Designing a minibinder against a HIT domain-containing protein

The target, a HIT domain-containing protein from Betaproteobacteria: MTTVTGCPLCETPGGRLVFEGAKLRVVHAQEEGFPAFYRVVWQDHAAEFSDLDAADRVLCMEAVVRVEQCLRDALAPTKLNIAALGNMVAHLHWHVIARFDWDSHFPGSVWAAVQRTAPAERVAAVQALLPQAEADMVRRLATLA

The starting design, a minibinder of 63 residues: RVRLIAKIKFRKNGEDIEAYVFYFGDDDDDDDAVYEYAVWYDNKAYLFETREEMIAFLKELLR

The two are predicted to dock like this:
Amino acid sequence: MTTVTGCPLCETPGGRLVFEGAKLRVVHAQEEGFPAFYRVVWQDHAAEFSDLDAADRVLCMEAVVRVEQCLRDALAPTKLNIAALGNMVAHLHWHVIARFDWDSHFPGSVWAAVQRTAPAERVAAVQALLPQAEADMVRRLATLA
Amino acid sequence: RVRLIAKIKFRKNGEDIEAYVFYFGDDDDDDDAVYEYAVWYDNKAYLFETREEMIAFLKELLR
Repeated sequence: MTTVTGCPLCETPGGRLVFEGAKLRVVHAQEEGFPAFYRVVWQDHAAEFSDLDAADRVLCMEAVVRVEQCLRDALAPTKLNIAALGNMVAHLHWHVIARFDWDSHFPGSVWAAVQRTAPAERVAAVQALLPQAEADMVRRLATLA
Repeated sequence: RVRLIAKIKFRKNGEDIEAYVFYFGDDDDDDDAVYEYAVWYDNKAYLFETREEMIAFLKELLR
């Protein structure tokens, strides 16, 4: 088990905890304008994805896929975005973000320029479906080896 | 398939709270599924293998 002092993902969950496993966790990130913004966070402080052994890489990506599938099933988004960047926080984590053509940045990335104000009623409709998506996530992640 | 089978409204510590009960057992693609039910409450999903375990959790929640 590896931790780094001052790393926000070592010292905090990195968002609202949805699933806690031995090797990874899933959190909901509070990102204004993006009601369905999740992170798959590796528990140990790993700097790069290639630092994981092959079995752990497969486990990590399988978790990402299951989160993606739950969001697709519950929310029917325009697209899913999957990304690992790490320039701000080096601790290995994968964003899994449901994107809608009405969201504030579409078709740009969530880190690009704002394009519009997301309609409040559409945001609220997505928020209302998150309990279903998250129950499905916890169920489908609980069987991860 | 995840199905919402109940939505429960109650008061706890002076707040109006909701809990959602989900059922997973209709999914043909989930041959190895252990969990049949979930309760989503206070931004967390709790899993249960049986209806009886799920109901026991709800009874404690609503006390």

The site is a helical stretch near the target's C terminus, from Pro131 onward, together with target Arg16 on a nearby strand. The binder meets it with Phe22, Trp40, Ala45 and Leu47 from its strands, and Val2, Phe24, Tyr35 and Asn43 from its loops. All structures and binding effects here are computed, not measured.

Round 1 puts glycine in place of Asn43, a binder loop residue that rests against target Arg16 and hydrogen bonds to it through the backbone. It would seem that this leaves predicted affinity higher, and glycine is carried forward. The backbone bond survives, and binder Trp40 gains a hydrogen bond to target Glu134. Glycine allows unusual backbone angles, which may let the loop and the adjoining strand settle more comfortably.

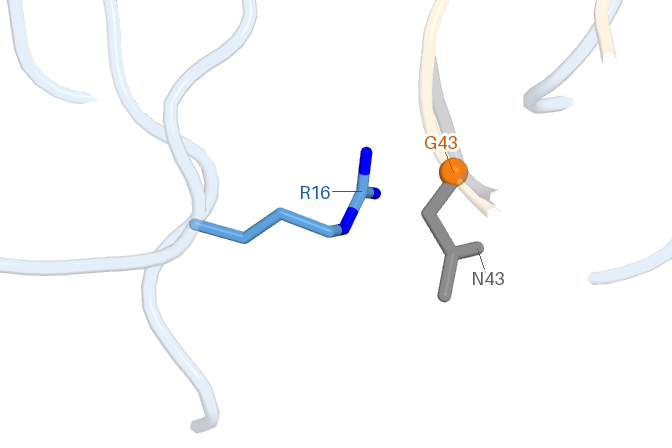
Glycine in place of Asn43 beside target Arg16, with the old side chain gray, the new residue orange and the target blue. Here and below, any dashes link polar atoms that lie close in one sampled model; some don't hold up in repeat predictions, and the text doesn't count them.

Round 2 puts asparagine in place of Ala33, in a loop, and lysine in place of Tyr46, on a strand. Neither old residue keeps contact with the target. My guess from the modelling is that the pair strengthens binding, and both stay. Asn33 lies against target Arg139 and Thr143 and hydrogen bonds to the arginine's backbone. Lys46 makes no lasting contact, so asparagine is the likelier contributor, though it is not tested alone.

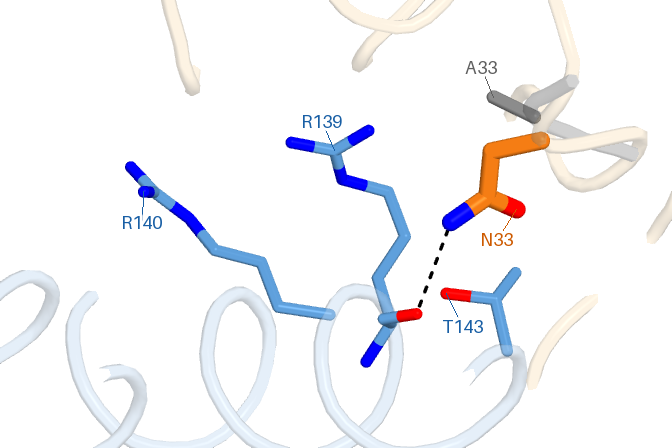
Asparagine in place of Ala33, with target Arg139, Arg140 and Thr143.

Round 3 tries tyrosine in place of Phe24, which rests on target Ala135 and Arg139, and aspartate in place of Asn33, the partner of that arginine's backbone. Modelled with the target, the variant is seemingly a far weaker binder, and it is dropped. It has no reliable placement, so its contacts are unknown. A buried hydroxyl or the loss of asparagine's hydrogen bond donor could be responsible.

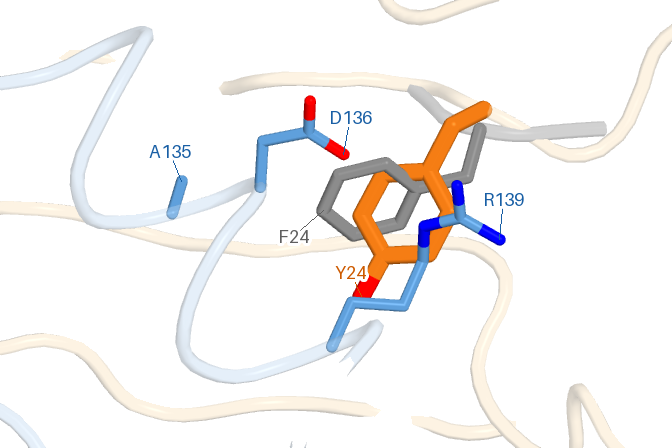
Tyrosine in place of Phe24, laid onto the earlier pose, with target Ala135, Asp136 and Arg139.

Round 4 puts valine in place of Leu61, on the binder's helix and off the interface. The prediction is that this is likely a wash, and leucine stays. Valine is also clear of the target. A salt bridge between binder Asp27 and target Arg139 disappears at no apparent cost.

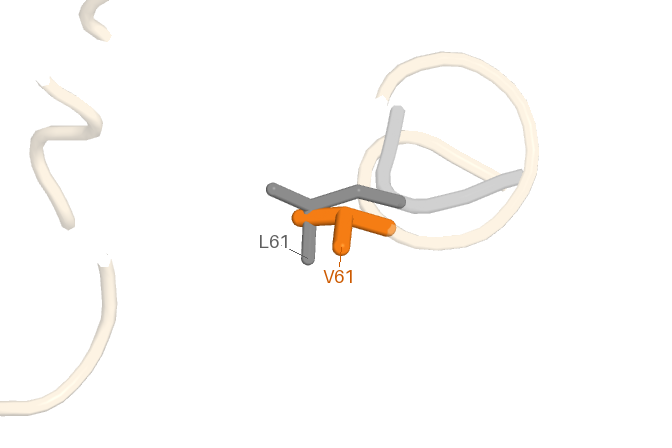
Valine in place of Leu61, with no target residue near enough to draw.

Round 5 changes two loops, with isoleucine in place of Val2, which touches target Gln132 and Asp136, and proline in place of Val34, which has no regular partner. The variant probably binds better, as modelled, and becomes the best design so far. Ile2 keeps the same neighbours, Pro34 grazes target Thr143, and binder Tyr35 gains a backbone hydrogen bond to target Arg139, while the binder's Asp27 bridge is lost. Fuller packing or a stiffer loop could explain the gain.

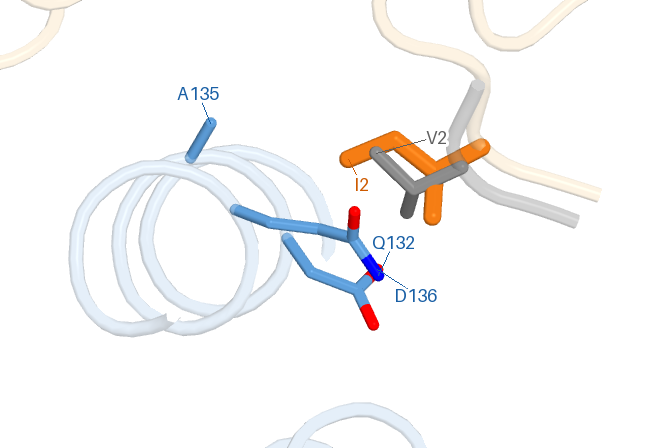
Isoleucine in place of Val2, with target Gln132, Ala135 and Asp136.

Round 6 combines alanine in place of Ile2, leucine in place of Phe24 and proline in place of Gly43. The first two old residues cover the target helix between Gln132 and Arg139, and the glycine bonds to target Arg16. It would seem that predicted affinity is far lower, and none is kept. No dependable complex emerges. Smaller side chains and a constrained loop are both plausible causes, and this round cannot separate them.

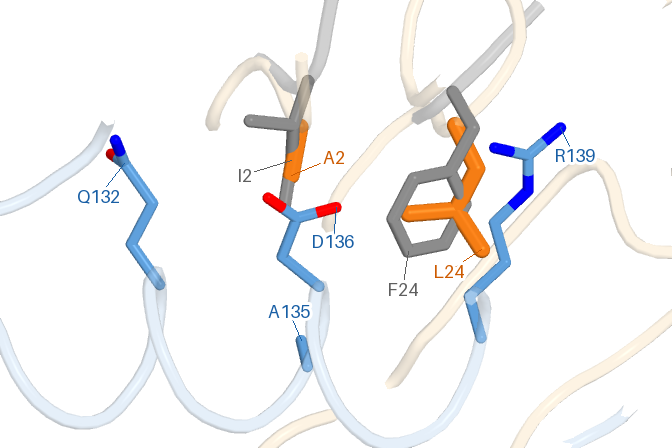
Alanine in place of Ile2 and leucine in place of Phe24, laid onto the earlier pose, with target Gln132, Ala135, Asp136 and Arg139.

Round 7 puts glutamine in place of Asp30, a loop residue that forms a salt bridge with target Arg139. My guess is that this leaves computed binding unchanged, so aspartate remains. Glutamine has no steady hold on the target, which suggests that the bridge is worth little, as is common for charge pairs exposed to water.

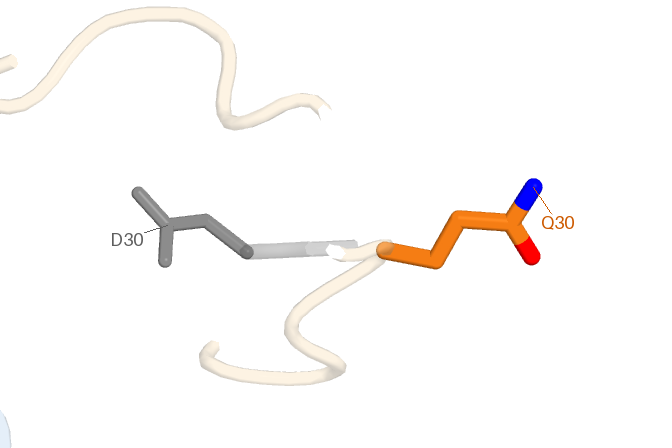
Glutamine in place of Asp30, with the old binder laid onto the new pose and no target residue near enough to draw.

Round 8 tries leucine in place of Ile2, next to target Gln132 and Asp136, and isoleucine in place of Trp40, which lies on target Pro131 and bonds to Glu134. In the modelled complex this is seemingly a much weaker binder, and it is set aside. Leu2 keeps the same partners. Ile40 touches target Pro131 and Ala135 but lacks the hydrogen bond, making the missing tryptophan the stronger suspect.

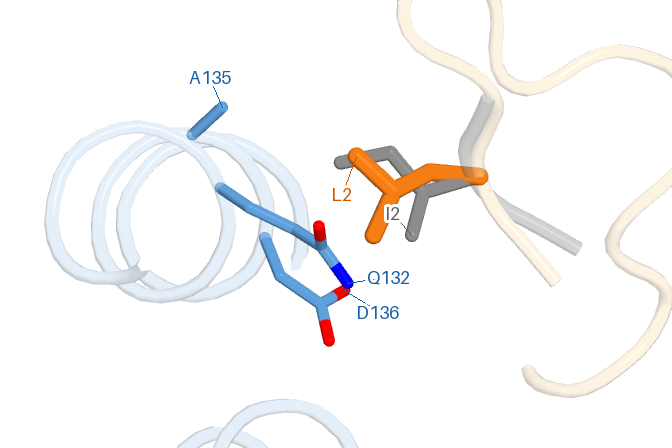
Leucine in place of Ile2, with target Gln132, Ala135 and Asp136.

Round 9 puts tyrosine in place of Asp32, a loop residue without lasting target contact, and aspartate in place of Trp40, the partner of target Pro131 and Glu134. The pair is likely a large setback for predicted binding and is discarded. The variant cannot be placed with confidence. Aspartate would remove the ring and bring negative charge near target Glu134, though the tyrosine may also matter.

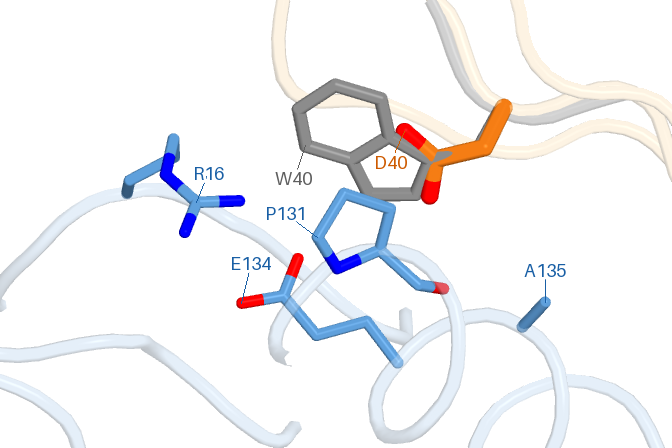
Aspartate in place of Trp40, laid onto the earlier pose, with target Arg16, Pro131, Glu134 and Ala135.

Round 10 puts aspartate in place of Glu36, a strand residue that does not engage the target. The variant is expected to bind about equally, and it is not adopted. Aspartate keeps the charge and also stays off the target, presumably leaving the interface undisturbed.

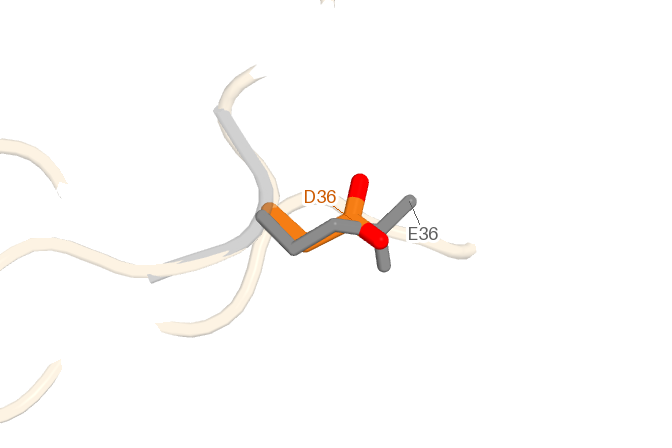
Aspartate in place of Glu36, with no target residue near enough to draw.

Round 11 brings lysine in place of Glu15, on a strand, proline in place of Asp31, in a loop, and again aspartate in place of Glu36. None of the old residues holds the target. It would seem that the set leaves predicted affinity higher, and all three join the best design so far. The new residues make no steady contact either, but binder Asp27 regains its bridge to target Arg139 while nearing the like charge of target Asp136. The contacts do not clearly explain the gain.

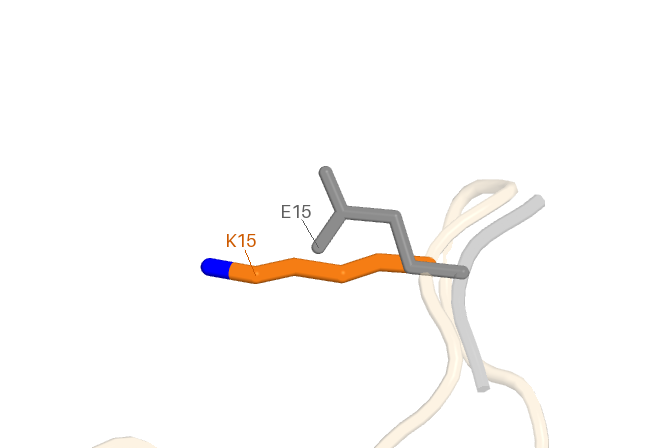
Lysine in place of Glu15, with no target residue near enough to draw.

Round 12 puts aspartate in place of Phe24, whose ring now covers target Ala135, Asp136 and Arg139. My guess from the prediction is that this greatly weakens binding, and phenylalanine stays. No trustworthy pose is found. The patch probably needs a nonpolar ring, and an acid would also sit poorly beside target Asp136.

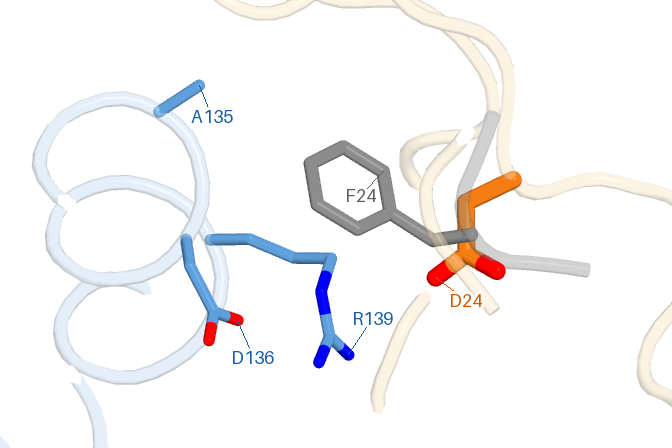
Aspartate in place of Phe24, with target Ala135, Asp136 and Arg139.

Round 13 tries leucine in place of Phe22, which contacts target Pro131, Gln132 and Ala135, and phenylalanine in place of Trp40, which contacts target Pro131 and Glu134. The modelled variant is seemingly a far weaker binder and is not kept. Leu22 reaches only target Gln132, and Phe40 touches target Pro131 and Ala135 without bonding to Glu134. Either loss could account for the result.

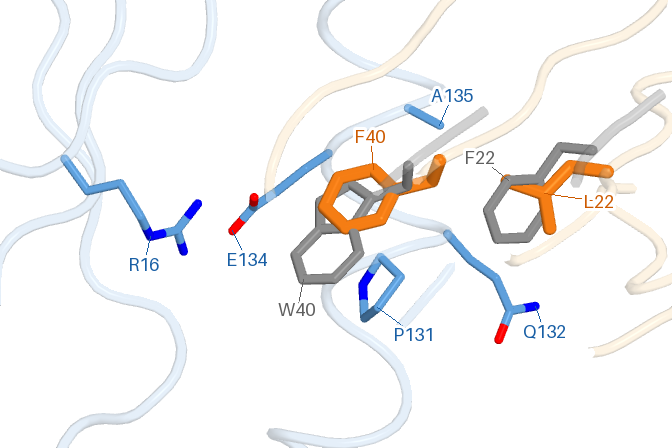
Phenylalanine in place of Trp40 and leucine in place of Phe22, with target Arg16, Pro131, Gln132, Glu134 and Ala135.

Round 14 puts aspartate in place of Glu52, a residue of the binder's helix with no target partner. This is likely a wash for predicted binding, and glutamate stays. The shorter acid also lies off the interface, which probably explains the indifference.

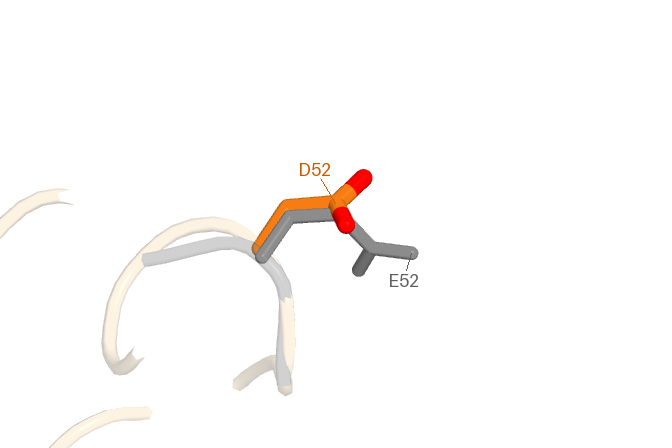
Aspartate in place of Glu52, with no target residue near enough to draw.

Round 15 puts aspartate in place of both Tyr35 and Gly43. The tyrosine leans on target Arg139 and Ala142, and the two old residues make backbone hydrogen bonds to target Arg139 and Arg16 respectively. The variant probably binds far worse, as computed, and is dropped. Both bonds persist and Asp43 touches target Arg16, but Asp35 loses the ring's packing. That loss, or reduced loop freedom without glycine, may be the cause.

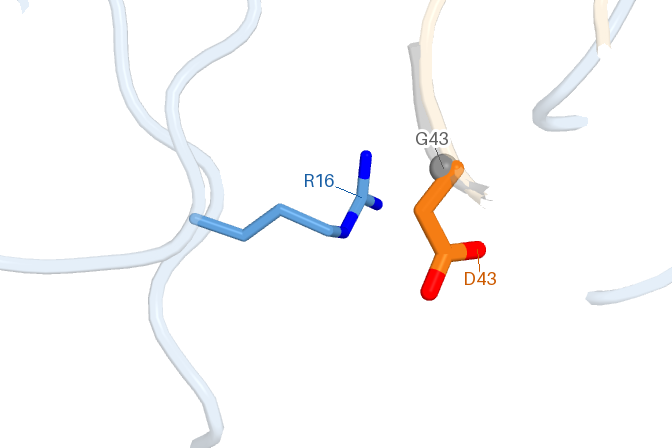
Aspartate in place of Gly43, with target Arg16.

Round 16 tests isoleucine in place of Trp40 alone, at the contact with target Pro131 and Glu134. It would seem that this leaves predicted affinity far lower, so tryptophan remains. Ile40 touches only target Ala135, binder Gly43 loses its bond to target Arg16, and the bridge to target Arg139 passes from binder Asp27 to Asp28. Tryptophan's broad ring and hydrogen bond donor probably anchor this end of the interface, and their loss could suffice to explain round 8.

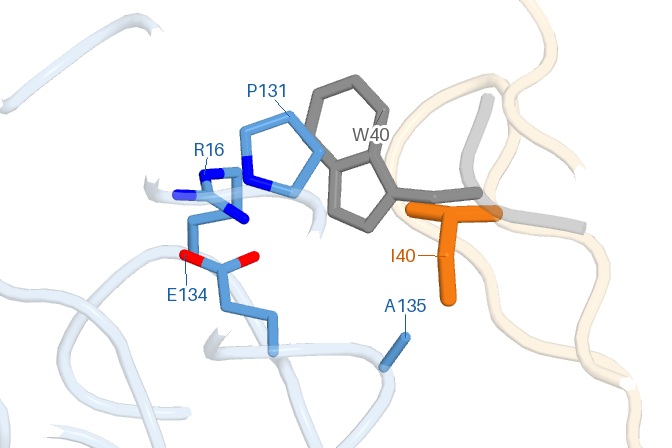
Isoleucine in place of Trp40, with target Arg16, Pro131, Glu134 and Ala135.

Round 17 puts proline in place of Gly43, whose backbone bonds to target Arg16. My guess is that this sharply weakens modelled binding, and glycine stays. The variant finds no convincing position on the target. Proline restricts the backbone and lacks an amide hydrogen, so it probably cannot form the turn this loop needs.

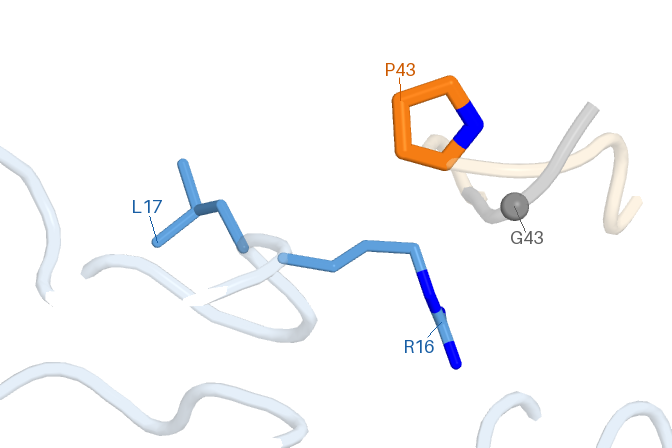
Proline in place of Gly43, with target Arg16 and Leu17.

Round 18 puts phenylalanine in place of Tyr23, a strand residue with no sustained target contact. Modelled in the complex, the variant is seemingly no different as a binder, and tyrosine stays. Phe23 is likewise uninvolved. Binder Asp28 takes over the bridge to target Arg139 from binder Asp27, which leaves the vicinity of target Asp136, so the choice of acid appears to matter little.

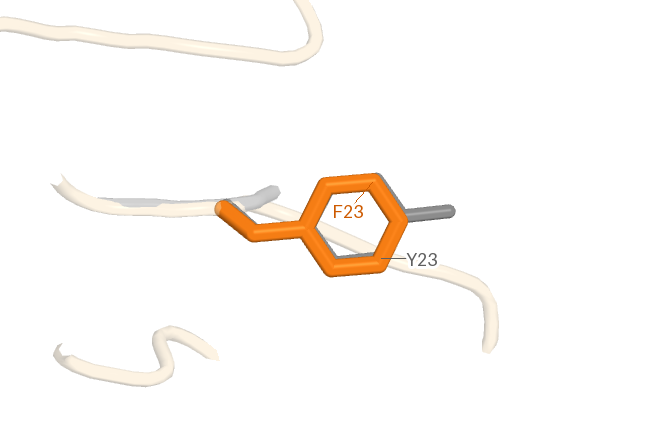
Phenylalanine in place of Tyr23, with no target residue near enough to draw.

Round 19 tries asparagine in place of Phe24, over target Ala135, Asp136 and Arg139, and methionine in place of Asp29, a loop residue that just brushes target Arg140. The pair is likely a major setback for predicted binding, and neither is kept. The bound arrangement is uncertain. Loss of the nonpolar ring would fit the other replacements of Phe24, although methionine is not tested separately.

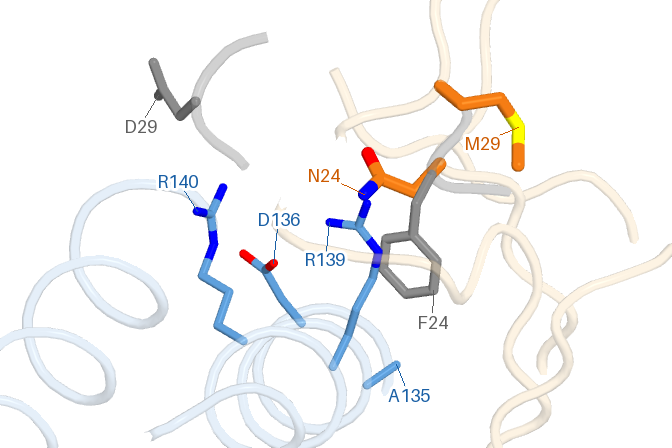
Asparagine in place of Phe24 and methionine in place of Asp29, laid onto the earlier pose, with target Ala135, Asp136, Arg139 and Arg140.

The best design overall is the one from round 11: RIRLIAKIKFRKNGKDIEAYVFYFGDDDDDPDNPYDYAVWYDGKAKLFETREEMIAFLKELLR

It differs from the start by Ile2, Lys15, Pro31, Asn33, Pro34, Asp36, Gly43 and Lys46. Its interface is modelled with confidence, and it is predicted to bind far better than the starting design.

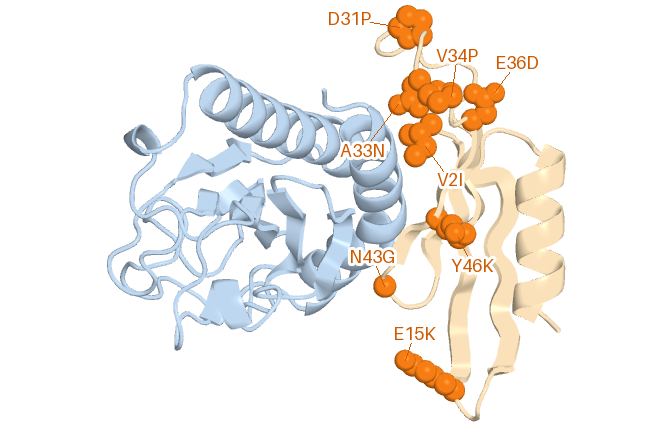
The whole final complex, with the target pale blue, the binder pale orange and the side chains that differ from the start as orange spheres.

Against this target, the predictions favor an aromatic face laid along the helix. The clearest needs are binder Phe24, over target Ala135, Asp136 and Arg139, and binder Trp40, which covers target Pro131 and bonds to Glu134. Rings at binder Phe22 and Tyr35 also look valuable, though each is replaced only alongside another residue. Binder Ile2, Tyr20, Ala45 and Leu47 complete the packing. At the edges, the predictions favor glycine at binder position 43, beside target Arg16, and, less certainly, asparagine at binder position 33, bonded to the backbone of target Arg139.

The things to avoid are smaller or more polar side chains at the interface rings, and proline at binder position 43. Individual salt bridges from the binder's acidic loop, and single conservative replacements away from the site, make little predicted difference.